# Reading a minibinder interface on UreE, edit by edit

The starting design is a 76-residue minibinder that rests two helices and a loop against the urease accessory protein UreE from Sporosarcina. No experiments lie behind this account: the structures and the effects on binding are all computed predictions.

Target sequence: MIVEEVLMNVRDLDPSKYESLHKEKVYLESAHLMKRIQRVETDHGREIGIRLKKPRDLEVGDILFMDDKNVILIDVLSDDLIIISPRTMLEMGTIAHQLGNRHLPAQFEDEDMLVQYDYLVEELLQEMGIPFKREERKVAKAFRHIGHSHD

Starting binder sequence: GYSEEQKEFMEEVVENEVEETLDRMGGKKYLDLSRRERRQLYDKALEGFKNDNYYDSPEAIALFKKFYRRVIRRLQ

This is the structural model for those sequences.
């Protein structure tokens, strides 16, 4: 089975319709959400070749196939994250600048900065005294490196 | 074995892994890579083919080597 486009996302589907469908899921590592071309396997052992014609990232809930009874959709495996909770704009600016200089991709939720676990980042945060925690969490979107923005 | 359609897809995977790796290396052209960088390109593209696309059989790895040479030849 080759999939060349995402049909829609679950968030755009009628909830009662979605509830009536049998769910077959592709569980991806979060880094694979940005792969336009990849071979994957569903939780039912079905092989799917993803070959998106238009550049875009996959997102959690993206529907690859749907008929009257069944849906195949994207889900994500948990990441080992550092959740950074700076107390001030100065702390946020300082840590974001330093991690950016190291080319570390980040996401932001409310007042928190999320990065994938890295021992050296943990040490840096401890040295700076910036509040953080380590947590396994599913992210809805890929962590993108800054150098991959020119598509 | 693999069908001809499956092999075409496998070669596209190899091409994609090579292109993504070159982008991470600063967008360098293959001919401008050092010997060490060309080895890194091969190793990273193979890793993506095997681990990220689940092509880990001896047959798949042999096809990777064939497709990698074709992809690299097109970059020269």
């Amino acid at each position: 089975m080759i999939v060349e486009e995402v049909l829609m996302n679950v968030r755009d589907l009628d909830p009662s319709k979605y509830e009536s469908l049998h769910k077959e899921k592709v569980y991806l590592e979060s880094a694979h959400l940005m792969k336009r071309i990849q071979r994957v396997e569903t939780d039912h052992g079905r092989e799917i070749g993803i070959r998106l014609k238009k550049p875009r990232d996959l997102e959690v809930g993206d529907i690859l196939f749907m008929d009257d009874k069944n849906v195949i959709l994207i889900d994500v495996l948990s990441d080992d994250l550092i959740i950074i909770s700076p107390r001030t704009m100065l702390e946020m600016g300082t840590i974001a600048h330093q991690l950016g200089n190291r080319h570390l991709p980040a996401q932001f939720e409310d007042e928190d900065m999320l990065v994938q676990y890295d021992y050296l980042v943990e040490e840096l945060l401890q040295e700076m005294g910036i509040p953080f925690k380590r947590e396994e969490r599913k992210v809805a979107k890929a962590f993108r490196h800054i150098g991959h923005s020119h598509d | 074995g693999y069908s001809e359609e499956q092999k075409e897809f496998m070669e596209e995977v190899v091409e994609n892994e090579v292109e993504e790796t070159l982008d991470r290396m600063g967008g360098k052209k293959y001919l401008d890579l050092s010997r060490r960088e060309r080895r890194q390109l091969y190793d990273k593209a193979l890793e993506g083919f095997k681990n990220d696309n689940y092509y880990d059989s001896p047959e798949a790895i042999a096809l990777f080597k064939k497709f990698y040479r074709r992809v690299i030849r097109r970059l020269q």

On the binder's first helix, Phe9 nestles among the target's Ile2, Ile37, Gln38, Arg39, Gly49 and Ile50, all but the first in strands. Further along, binder Glu12 forms a salt bridge with target Arg51, binder Asn16 lies against target Ile37, and binder Glu17 and Glu20 both pair with Lys35 in a target loop.

On the second helix, binder Asp52 meets target His32 and Lys35. The binder's Asn53 and the loop residues after it, Tyr54 and Tyr55, gather around target Arg39.

## N16Y

What happens when N16Y puts a large aromatic ring in the middle of the first helix? The predicted effect is neutral, and the starting design stays.

Binder Asn16 touches only target Ile37, while tyrosine also reaches Lys35 and Arg36 and hydrogen bonds to the Arg36 backbone. The binder shifts, and its Asn51 gains hydrogen bonds to target His32, Lys35 and Arg39. However, binder Glu20 loses its salt bridge and Asn53 its hydrogen bonds, so gains and losses plausibly cancel.

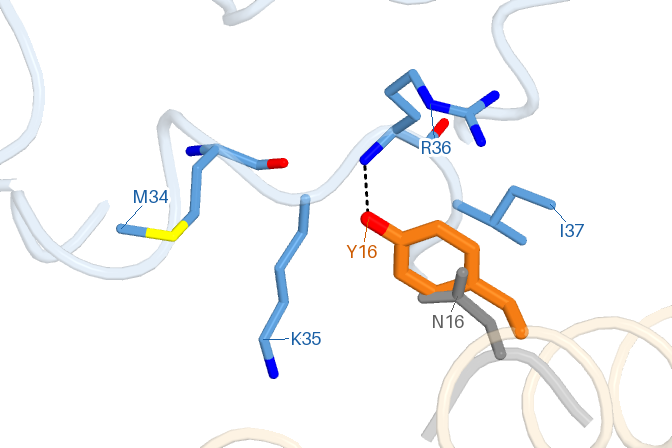
N16Y beside target Met34, Lys35, Arg36 and Ile37, with the old side chain in gray, the new one in orange and target residues in blue. Throughout, dashed lines are the polar contacts of just the one model drawn; the discussion ignores those that don't recur across predictions.

## N53D

Does N53D, which places an acid near target Arg39, suit the second helix? By the model, this mutant is far less likely to bind.

Binder Asn53 makes two hydrogen bonds with that arginine, one from its own backbone and one to the target's backbone. With aspartate, no reliable pose emerges. Aspartate has a similar shape but lacks the amide's hydrogen bond donor, which may matter more here than charge.

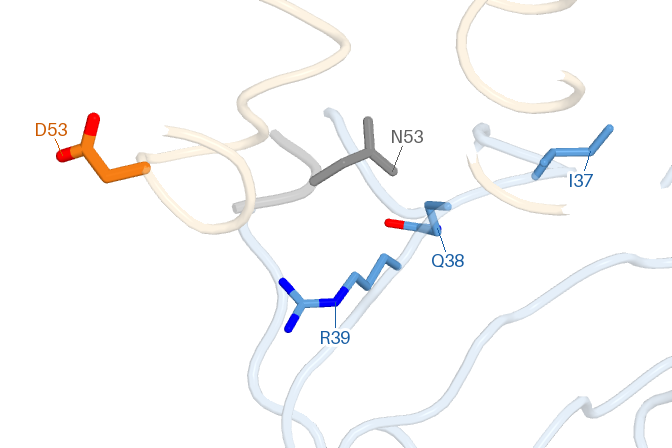
N53D laid onto the earlier design's pose, with target Ile37, Gln38 and Arg39.

## Y55D

How does an acid fare in the neighbouring loop, through Y55D? The predicted effect is strongly negative.

Binder Tyr55 lies against target Arg39, and the mutant cannot be placed with confidence. An aromatic ring offers arginine a broad, flat surface, which a short carboxylate probably cannot replace.

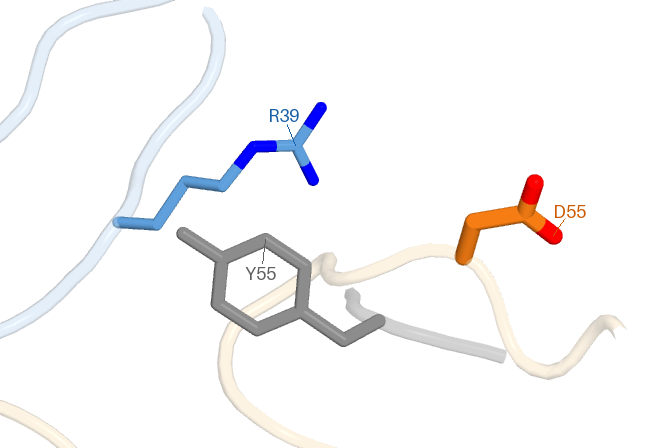
Y55D superimposed on the earlier design's pose, beside target Arg39.

## E17Y

What about the opposite kind of exchange, E17Y, on the first helix? Binding becomes less likely, by the model.

Binder Glu17 forms a salt bridge with target Lys35, whereas the tyrosine mutant has no dependable pose. Losing a negative charge beside the lysine is a reasonable explanation.

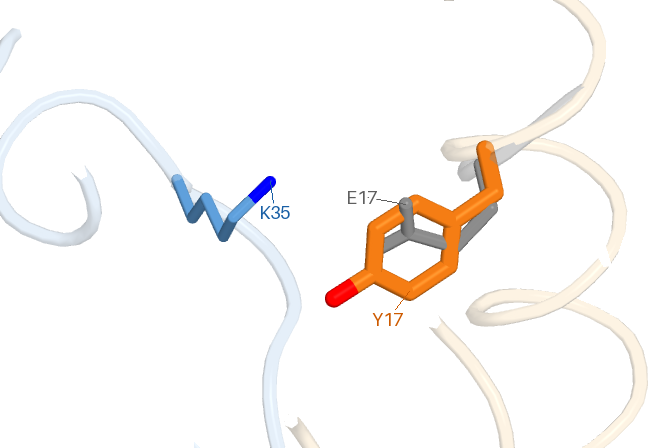
E17Y next to target Lys35.

## R24E

Does reversing a charge late in the first helix, with R24E, matter? The prediction is essentially unchanged, and the edit is not kept.

Neither arginine nor glutamate at binder position 24 holds a steady contact with the target, which probably explains the indifference.

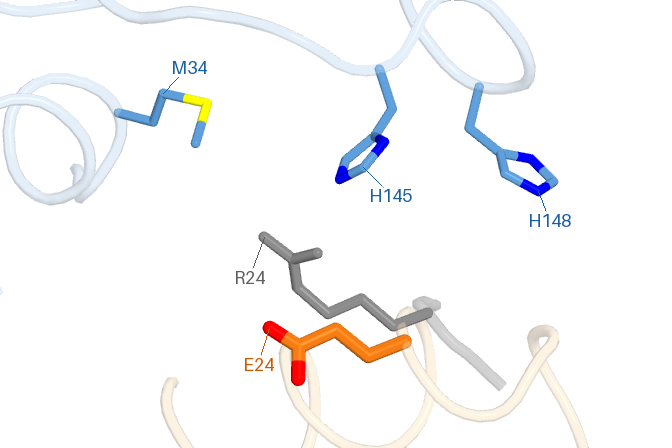
R24E with target Met34, His145 and His148.

## E12D

What comes of E12D, which shortens an acid on the first helix by one carbon? The predicted effect is positive, and this mutant becomes the best design so far.

Binder Glu12 offers a salt bridge to target Arg51. Aspartate keeps that bridge and also fits against Arg51 and target Ile37. The shorter chain may hold the charge pair closer to the strand surface, with less flexibility to give up on binding. The next mutants carry Asp12.

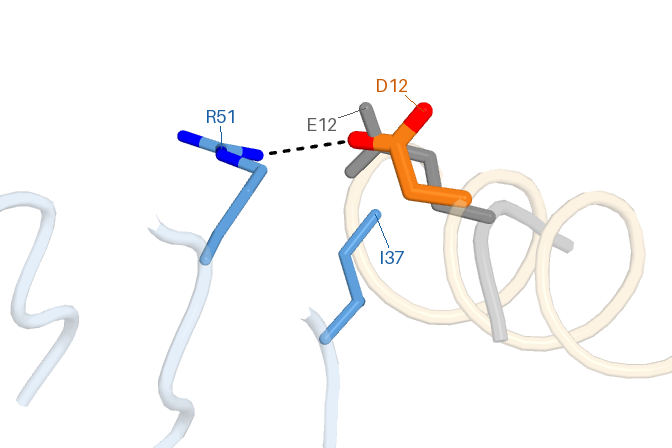
E12D with target Ile37 and Arg51.

## F9H

Can one ring stand in for another in F9H? The model makes binding far less likely.

In the best design so far, binder Phe9 touches target Ile2, Ile37, Gln38, Arg39, Gly49, Ile50 and Arg51. Histidine still lies against Ile2, Gln38 and Gly49, and hydrogen bonds to the Ile50 backbone. Binder Gln6 gains a hydrogen bond to target Glu47, while binder Asp12 slips off Ile37. The new polar bonds apparently cannot repay the lost nonpolar contact.

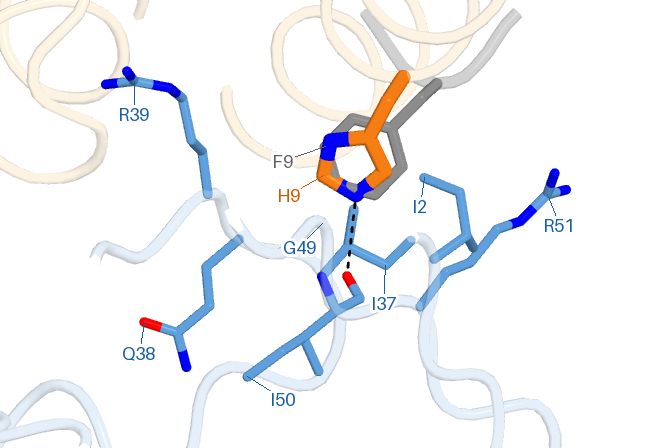
F9H among target Ile2, Ile37, Gln38, Arg39, Gly49, Ile50 and Arg51.

## F9I

Is a nonpolar side chain without a ring enough, as in F9I? Here the predicted effect is negative, and large.

The broad contact of binder Phe9 gives way to an uncertain placement. Isoleucine is shorter and branches near the backbone, so the site seems to need reach and flatness as well as a greasy surface.

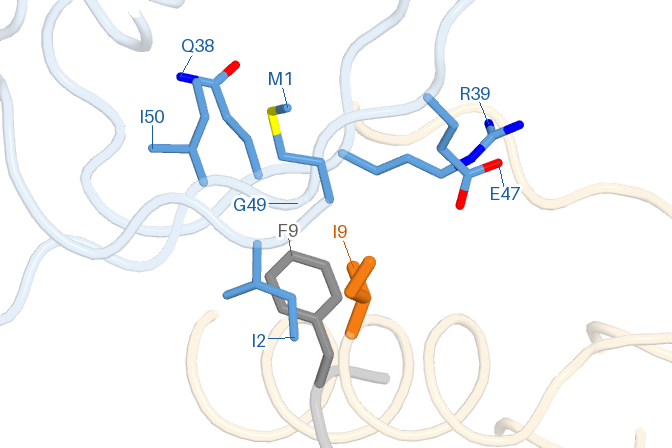
F9I with target Met1, Ile2, Gln38, Arg39, Glu47, Gly49 and Ile50.

## V13W

What does V13W do by adding bulk one helical turn further on? This mutant is much less likely to bind, by the model.

Binder Val13 only grazes target Ile37. Tryptophan presses against it and hydrogen bonds to its backbone, and binder Asn16 gains a bond to target Arg36. But the binder's Asp12, Glu20 and Tyr54 lose their contacts with target Ile37, Lys35 and Arg39 respectively. The large ring may make room for itself at the expense of the wider interface.

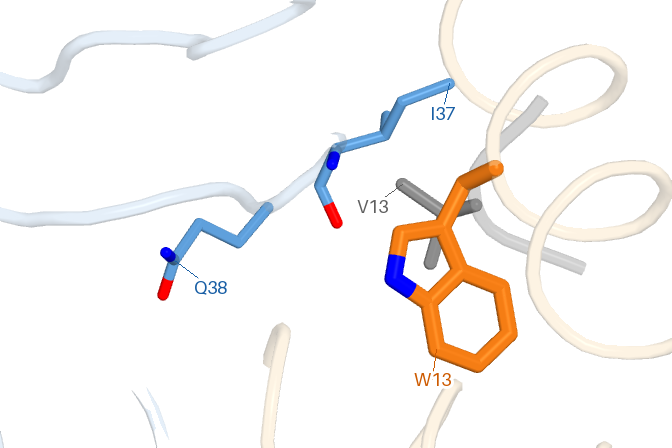
V13W beside target Ile37 and Gln38.

## D12M

With target Ile37 close by, how does the nonpolar edit D12M fare? Its predicted effect is sharply negative.

Binder Asp12 supplies both close contact and a salt bridge to target Arg51, and the methionine mutant finds no trustworthy pose. Since glutamate and aspartate both support the interface, the charge is probably what is missing.

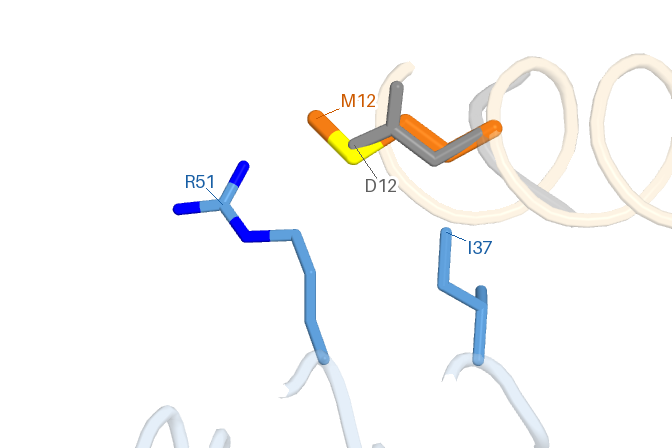
D12M with target Ile37 and Arg51.

## N53Y

Would another aromatic residue near target Arg39, from N53Y, be welcome? By the model, binding is far less likely.

The hydrogen bonds of binder Asn53 are replaced by no settled arrangement at all. Taken with N53D, this suggests that the position needs both the small size and the bonding pattern of an amide.

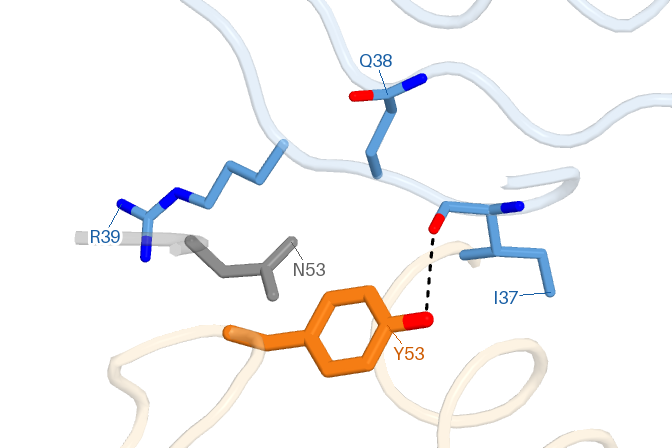
N53Y near target Ile37, Gln38 and Arg39.

## F9T

How does the first helix take a small, polar side chain in F9T? The result is a large negative predicted effect.

The model cannot seat this mutant reliably. Threonine presumably covers too little of the strand surface that binder Phe9 spans.

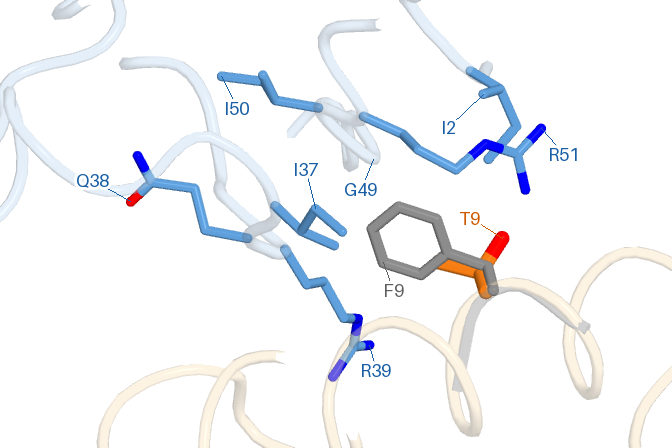
F9T laid onto the earlier design's pose, among target Ile2, Ile37, Gln38, Arg39, Gly49, Ile50 and Arg51.

## E47D and D52E

What if E47D shortens one acid on the second helix while D52E lengthens another? Together they have a negative predicted effect, and neither is kept.

Binder position 47 has no lasting target contact either way. In the best design so far, binder Asp52 rests on target His32, and glutamate keeps that contact while adding a salt bridge to target Lys35. These contacts do not explain the decline, and neither edit can be blamed alone.

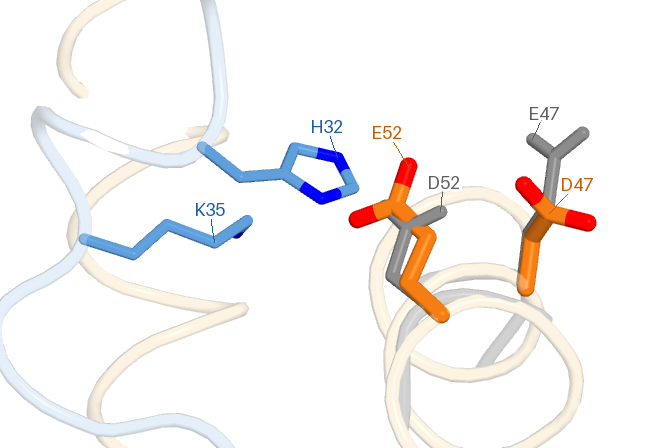
D52E and E47D, with target His32 and Lys35.

## E20D

What follows when E20D shortens a first-helix partner of target Lys35? The mutant is more likely to bind, by the model, and is now the best design so far.

Binder Glu20 forms a salt bridge with the lysine, but aspartate hardly reaches it. Meanwhile, binder Asp52 gains a bridge to the same lysine. Perhaps Lys35 is freed to pair with the second helix, although the previous mutant shows that a bridge from position 52 is no guarantee. Asp20 is carried forward with Asp12.

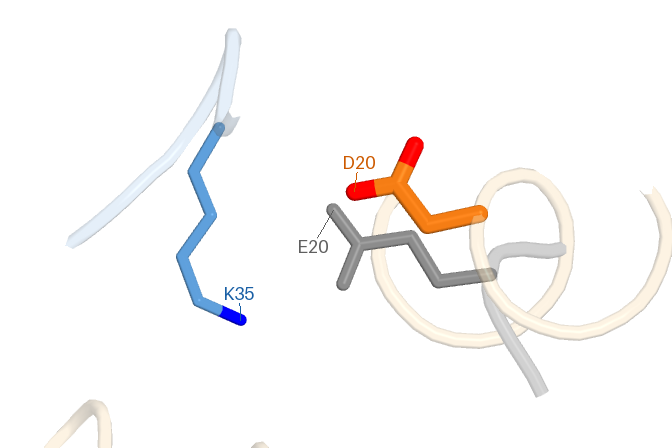
E20D beside target Lys35.

## Y55E

Does a longer acid behave differently in the loop, with Y55E? The predicted effect is again heavily negative.

Without binder Tyr55 against target Arg39, the pose becomes uncertain. Both acids fare badly, which points to the missing ring more than to an acid's reach.

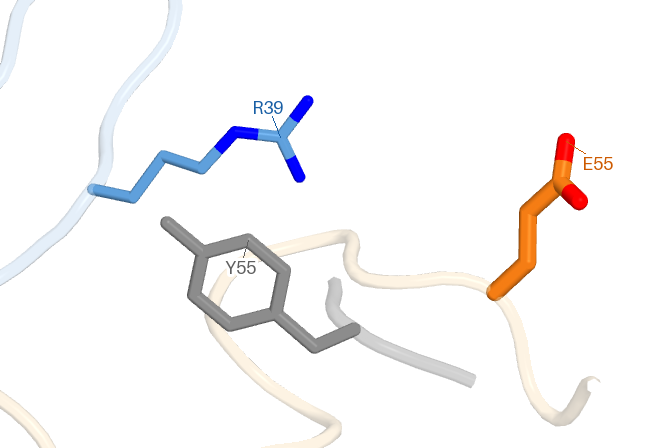
Y55E superimposed on the earlier design's pose, beside target Arg39.

## N16V

Does target Ile37 prefer the nonpolar neighbour that N16V provides? Binding is much less likely, by the model.

In the best design so far, binder Asn16 both touches Ile37 and hydrogen bonds to its backbone. Valine keeps only the touch. The lost bond is a likely cause, since the tolerated tyrosine also bonds to target backbone, and valine's poorer fit in helices may contribute.

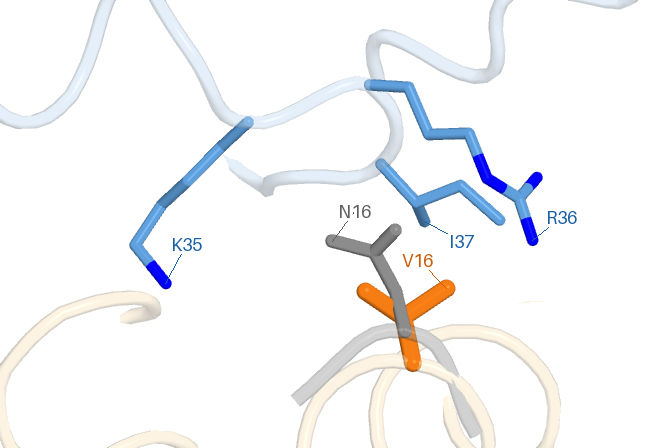
N16V with target Lys35, Arg36 and Ile37.

## F9E

With target Arg39 and Arg51 nearby, what does the negative charge of F9E bring? It brings a severely negative predicted effect.

Binder Phe9 touches both arginines and the strand residues around them, while glutamate yields no credible pose. Burying a charge there is probably costly, on top of losing the ring.

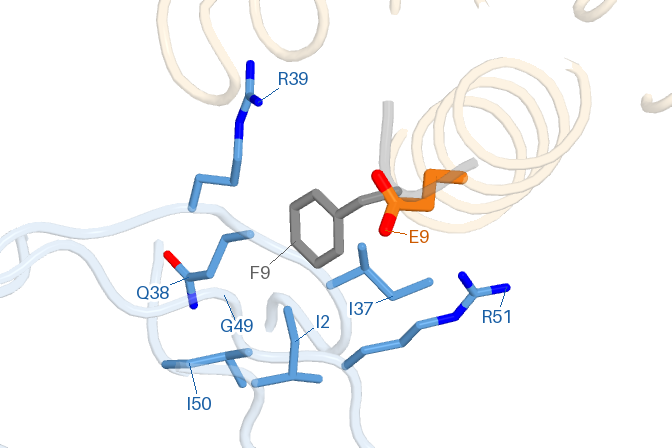
F9E among target Ile2, Ile37, Gln38, Arg39, Gly49, Ile50 and Arg51.

## G26E and Y54G

How do two loop edits play out, G26E adding a side chain and Y54G removing one? Their joint predicted effect is positive, and both enter the best design so far.

Binder position 26 makes no steady target contact before or after. Binder Tyr54 hydrogen bonds to target Arg39 through its backbone, whereas glycine only brushes it, and binder Glu5 also loses contact with target Ile2. The contacts do not account for the gain. A more adaptable loop or extra negative charge could help, but neither edit is tested alone.

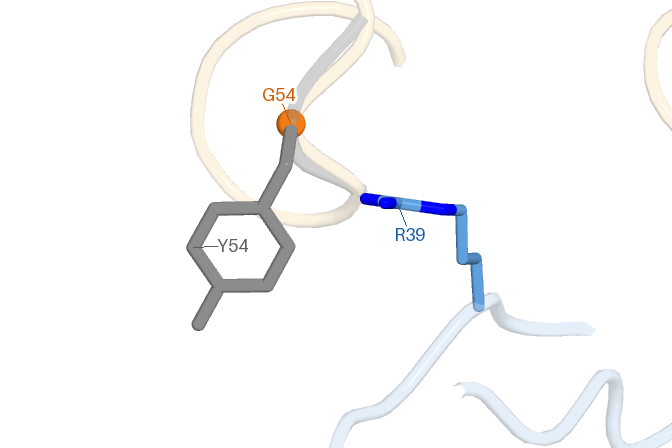
Y54G beside target Arg39.

## D23E

Does the extra reach of D23E, late in the first helix, count for anything? The model finds binding about equally likely, so Asp23 stays.

Binder Asp23 skims target His148, and glutamate settles against it. This added contact with a target loop appears to be worth little.

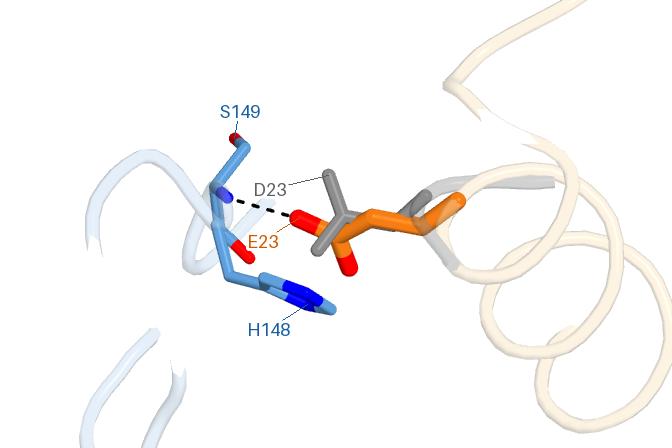
D23E with target His148 and Ser149.

## The final design and what UreE asks of a binder

The best design overall carries E12D, E20D, G26E and Y54G. By the model, it is far more likely to bind than the start, and its interface is predicted with confidence.

Final binder sequence: GYSEEQKEFMEDVVENEVEDTLDRMEGKKYLDLSRRERRQLYDKALEGFKNDNGYDSPEAIALFKKFYRRVIRRLQ

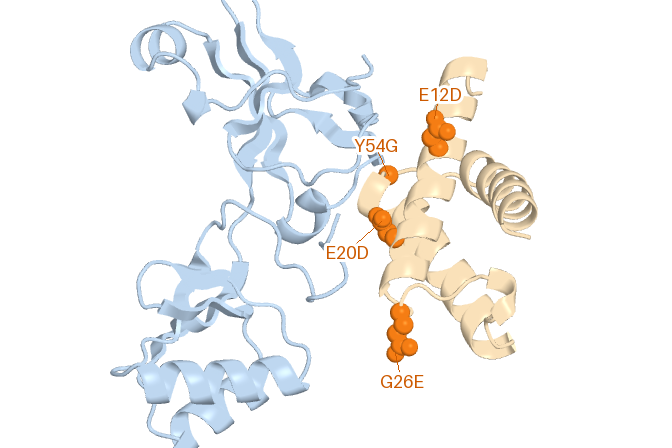
The whole final complex, with the target in pale blue, the binder in pale orange and the side chains that differ from the start as orange spheres.

The predictions favor a phenylalanine at binder position 9, spread over the target's strands around Ile37 and Gly49. Around it they favor acids facing basic target residues: a short Asp12 for Arg51, Glu17 and Asp52 for Lys35, and, in the final pose, Glu19 for Arg36. At binder position 20, aspartate is preferred to glutamate.

They also favor binder Asn16 and Asn53, whose amides bond to the backbones of target Ile37 and Arg39, and an aromatic binder Tyr55 against that arginine.

On the binder, the predictions argue against smaller or polar residues at position 9, removing the charge at 12 or 17, tryptophan's bulk at 13 and valine at 16. They likewise disfavor aspartate or tyrosine at 53 and either acid at 55, where a nearby positive charge on the target is not reason enough to give up an amide or a ring.